# An antibody Fv against CutA1: anatomy of an interface

The starting design was an antibody Fv set against the divalent ion tolerance protein CutA1 from the Parcubacteria group.

Target: MVLVSVTFPTMSEARRFSKKLVRQRLAACVNIHPIESIYWWKGKLVHTQEAIAEAKTVNGKVSAIKRFVQKNHSDQIPAVIVTSVRDTLSSYRKWVAIETHKHARS

Starting design: VH: EVHLVESGGGLVQPGRSLRLSCAASGFTISSYWMHWVRQAPGKGLEWVSDIRNSRGSTGYADSVKGRFTVSRDNAKNSLYLQMNSLRGEDTAIYYCAKEELVDSEEYEYAMAVWGQGTTVTVSS VL: DIQMTQSPILLSASVGDRVTITCRASQSIVNELNWYQQRTNGSPRLLIYAASKLHSGVPSRFSGSGSGTDFTLTINSLQPDDEADYYCQQDLDLRPMTFGAGTRLEIK

Binder residues are marked HC (heavy chain) or LC (light chain), and unmarked residues are the target's. Numbering is sequential along each chain.

HC CDR-H2 lay against P9, E13, S74 and D75, while acidic residues of CDR-H3 and CDR-L1 faced the basic helix bearing R16, K19, K20 and R23. LC CDR-L3 reached from that helix to F68, K71 and N72. All structures and binding effects here are model predictions, not experimental findings.

## CDR-H2, CDR-L3 and their neighbours

The first step was HC S57->G / LC D93->S. HC S57 had hydrogen-bonded to the S74 backbone, and LC D93 had rested against K71. The variant behaved in the model as a compromised binder and was dropped. Both smaller residues only grazed the target, so either loss could have been responsible.

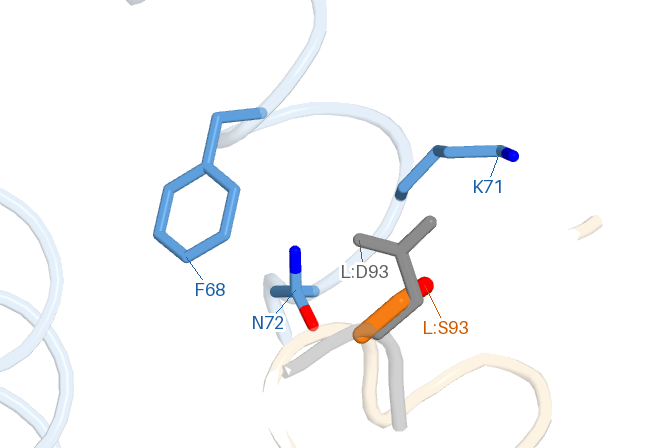
LC D93->S beside F68, K71 and N72, with the old side chain gray, the new one orange and target residues blue. Here and below, any dashes link polar atoms that lie close in one sampled model; the discussion ignores those that don't recur across predictions.

Next came HC R52->H / LC L92->I. HC R52 had formed a salt bridge with E13 and hydrogen bonds with N72 and S74; LC L92 had touched Q24 and F68. With these changes, the binder was predicted to grip worse, and neither was kept. Isoleucine preserved the leucine's contacts, while histidine offered E13 a hydrogen bond in place of the salt bridge, plausibly the greater cost.

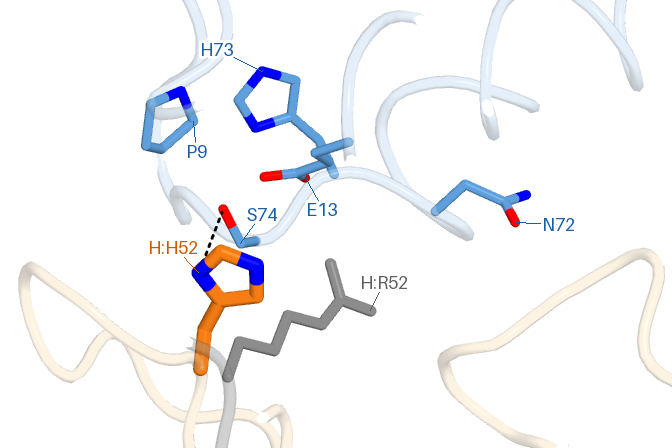
HC R52->H among P9, E13, N72 and S74.

In HC W33->R / HC T58->A, the CDR-H1 tryptophan had lain against E13 and R16, and the threonine had no steady partner. Had the pair been adopted, the target would have been held more weakly, by prediction. The arginine paired with E13 but brought positive charge close to R16, a likely repulsion, and HC R52 lost its bonds to N72 and S74.

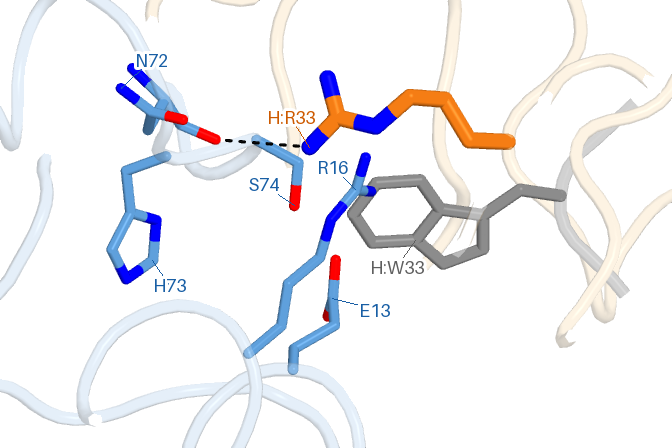
HC W33->R near E13, R16 and N72.

LC N31->E / LC R95->W replaced an asparagine touching S106 and an arginine skimming K71, H73 and S74. Modelled in complex, the variant seemed no different as a binder, so the starting design remained the running best. Tryptophan settled against H73 and S74, while glutamate hardly reached R23; small gains and losses may have cancelled.

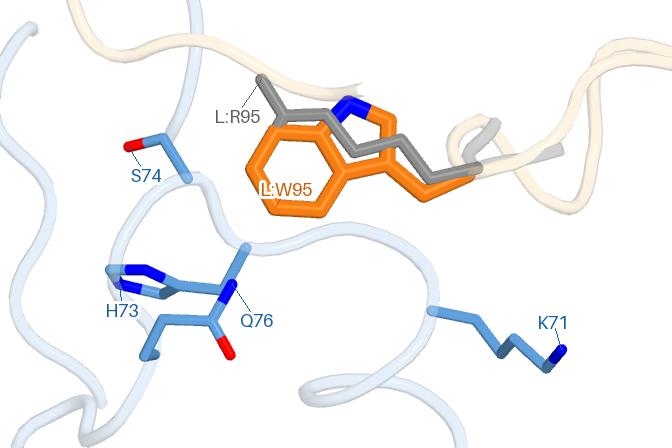
LC R95->W alongside K71, H73 and S74.

## The basic helices and the P9 loop

HC Y107->F / HC E108->D altered CDR-H3, where the tyrosine had brushed K19 and the glutamate had bridged K19 and R23. The predicted effect on affinity was beneficial, and the variant became the running best. Phenylalanine leaned on R15 and bonded to K19 through its backbone, aspartate kept the salt bridges, and HC E106 gained one with R23. The loop probably sat better, though neither change could be credited alone.

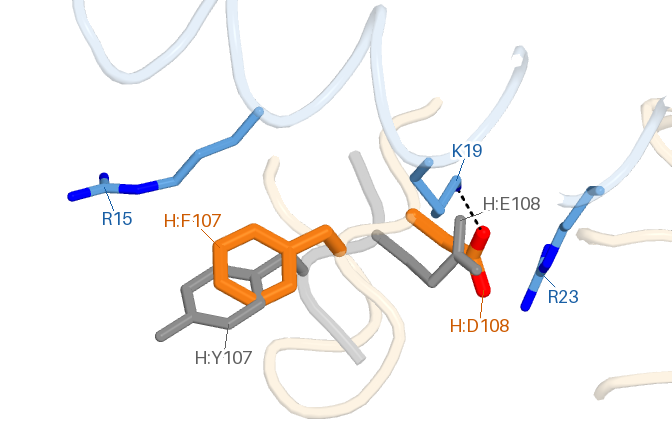
HC Y107->F / HC E108->D facing R15, K19 and R23.

LC D93->S was then tried alone. In the running best, this aspartate touched K71 and formed a salt bridge with R67. Binding was expected to decrease sharply, and the change was rejected. Serine made only glancing contact, and neighbouring CDR-L3 backbone bonds to K71 disappeared. The negative charge probably helped seat the loop against this basic patch.

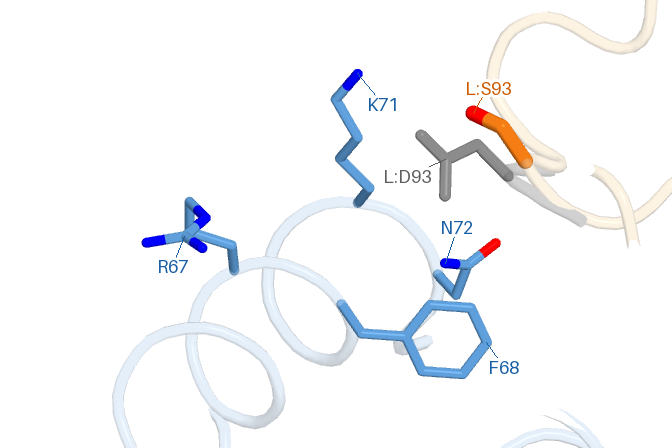
LC D93->S near R67, K71 and N72.

In HC S54->K / LC N31->D, the serine had lacked a steady contact, while the asparagine had bonded to R23 and touched S106. The variant behaved as an improved binder in the model, and both changes were carried forward. Lysine reached P9 and T10, hydrogen-bonding to T48 and the backbones of P9 and Q49. Aspartate formed a salt bridge with R23, which CDR-H3 relinquished. Either the added reach or the new charge pairing could have helped.

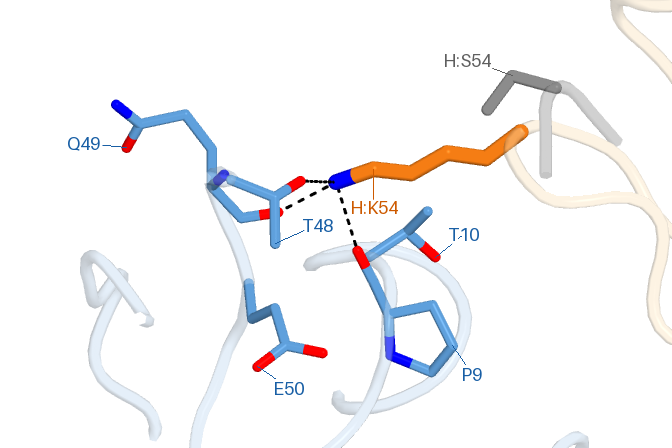
HC S54->K among P9, T10, T48 and Q49.

LC D93->Q replaced the aspartate, which now simply lay against K71. With glutamine, the binder was computed to grip worse, so aspartate stayed. The K71 contact survived, suggesting that touch alone was insufficient and that charge mattered here.

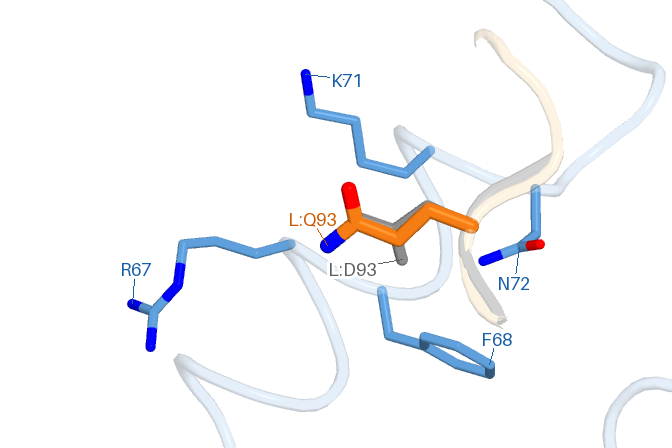
LC D93->Q beside R67, F68 and K71.

## Around D75 and F68

HC R55->K / LC D91->V followed. The arginine had touched P9, bonded to Y39 and bridged E50 and D75; the aspartate had bonded to K20 through its backbone. Had these been adopted, the target would have been held about as tightly, by prediction, so the running best stood. Lysine lost Y39 and E50 but retained P9 and D75, perhaps the essential partners. Valine kept the backbone bond, which needs no particular side chain.

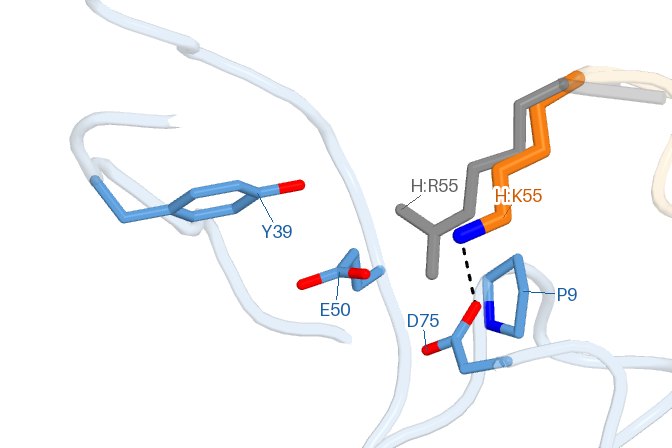
HC R55->K with P9, Y39, E50 and D75.

LC L92->Y exchanged a leucine nestled against K20, Q24 and F68, with backbone bonds to K20 and N72. The modelled variant seemed a much weaker binder and was discarded. Tyrosine hydrogen-bonded to Q24 but lost the other partners. A large, polar-tipped ring probably suited this site less well than a compact aliphatic group.

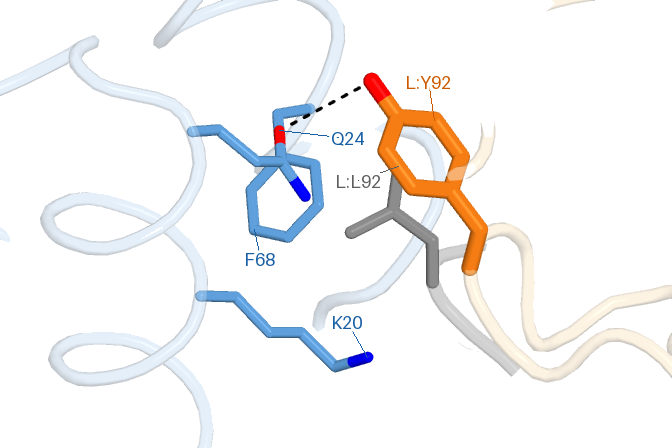
LC L92->Y against K20, Q24 and F68.

HC R55->Y / HC Y109->D removed the arginine bridging E50 and D75 and a tyrosine lying on R16. The predicted effect on affinity was strongly detrimental, and neither was retained. The new tyrosine touched P9 and bonded to T48 but left the acids unpaired; the aspartate traded ring contact for a salt bridge with R16. Either exchange might explain the fall.

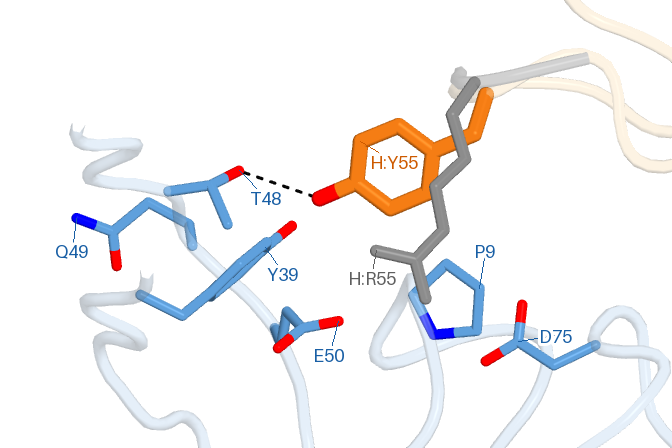
HC R55->Y near P9, T48, E50 and D75.

## CDR-H3 and the neighbouring contact loops

HC V102->L changed a CDR-H3 residue with no steady target contact. Binding was expected to increase, and this became the running best. Leucine also stayed clear of the target, although LC E32 gained a salt bridge with K19 and HC K54 lost its bond to T48. The contacts offered no clear explanation; an effect on loop shape was possible.

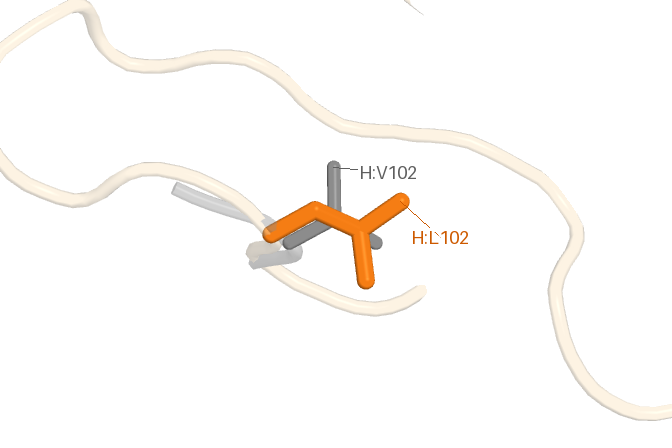
HC V102->L, with no target residue near enough to be drawn.

HC R52->F replaced the arginine linking E13, N72 and S74. The variant behaved computationally as a compromised binder and was set aside. Phenylalanine merely rested on E13. As with histidine, the ring apparently could not replace arginine's charge and far-reaching hydrogen bonds.

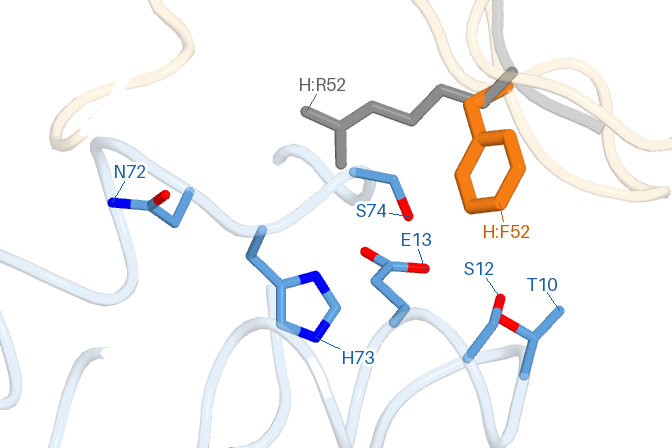
HC R52->F near E13, N72 and S74.

In LC L92->K / LC L94->M, the first leucine had contacted K20, Q24, F68 and N72, while the second had touched N72 and bonded to the K71 backbone. With these changes, the binder was predicted to grip worse, and both leucines stayed. Methionine reached F17 and K20, but lysine retained only Q24. Losing F68 and placing positive charge near K20 were plausible costs.

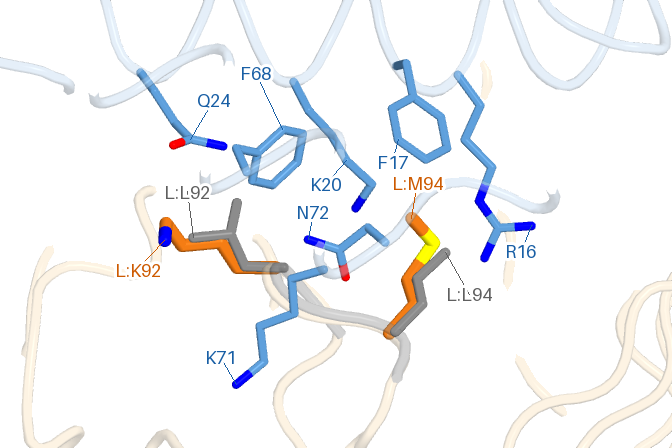
LC L92->K / LC L94->M among F17, K20, Q24, F68 and N72.

LC S28->L / LC L92->Y changed a serine without a steady partner and the same leucine beside F68. Had they been adopted, the predicted hold on the target would have been far weaker. The new leucine made no steady contact, and this time tyrosine preserved most of the old interactions. The contacts did not explain the loss, but the earlier tyrosine result pointed to a poor fit.

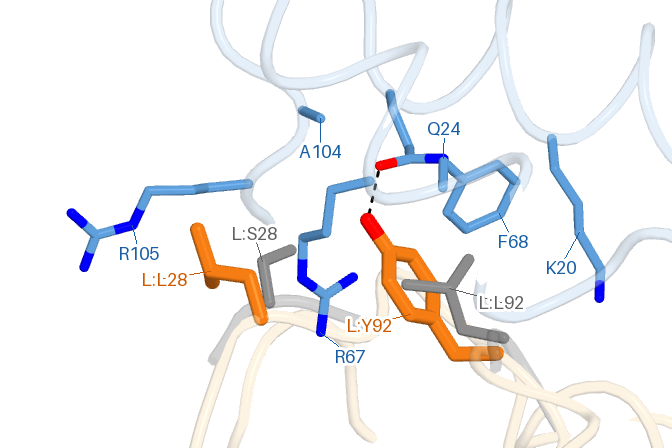
LC S28->L / LC L92->Y near K20, Q24, R67 and F68.

HC D108->S replaced an aspartate paired with K19. Modelled in complex, the variant seemed no different as a binder, and the running best stood. Serine scarcely reached K19, whose remaining salt bridge with LC E32 may have sufficed.

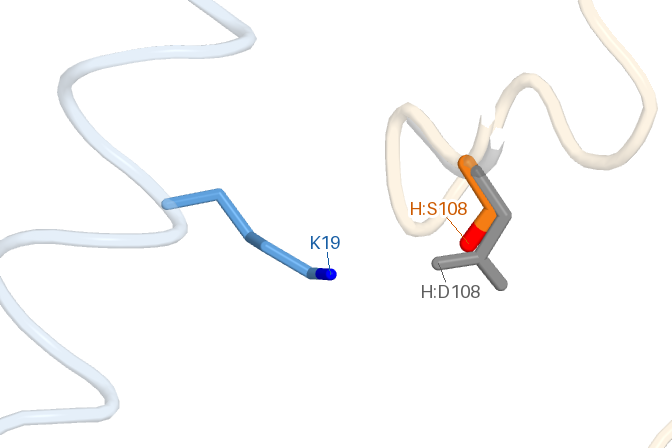
HC D108->S beside K19.

## What the target wants

The best design carried HC S54->K / HC V102->L / HC Y107->F / HC E108->D / LC N31->D. It was predicted to bind far better than the start, with a confidently modelled interface.

Best design: VH: EVHLVESGGGLVQPGRSLRLSCAASGFTISSYWMHWVRQAPGKGLEWVSDIRNKRGSTGYADSVKGRFTVSRDNAKNSLYLQMNSLRGEDTAIYYCAKEELLDSEEFDYAMAVWGQGTTVTVSS VL: DIQMTQSPILLSASVGDRVTITCRASQSIVDELNWYQQRTNGSPRLLIYAASKLHSGVPSRFSGSGSGTDFTLTINSLQPDDEADYYCQQDLDLRPMTFGAGTRLEIK

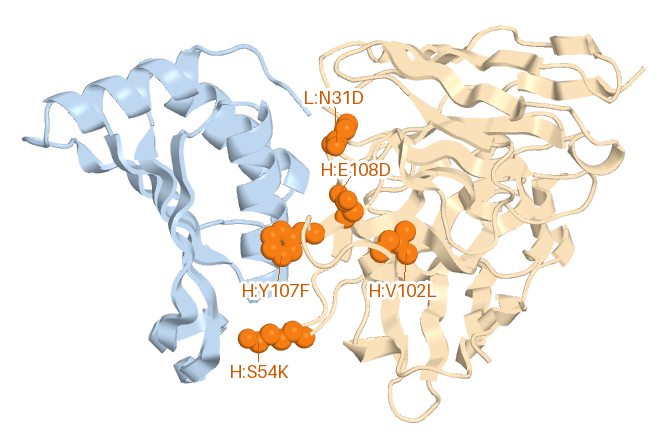
The whole complex, with the target pale blue, the binder pale orange and side chains differing from the start as orange spheres.

The predictions favored matching charge patch by patch: arginine at HC 52 for E13, arginine or lysine at HC 55 for D75, and aspartate at LC 93 near R67 and K71. They preferred leucine at LC 92 against F68, and at HC 102, away from the target. Paired changes also supported lysine at HC 54 beside P9, aspartate at LC 31 for R23, and aromatic rings at HC 33, HC 107 and HC 109 along R15 and R16. The acid at HC 108 appeared dispensable.

The predictions argued against neutralizing LC D93, putting tyrosine at LC 92 or a ring at HC 52, and, less certainly, removing the positive charge at HC 55 or adding one beside R16 or K20.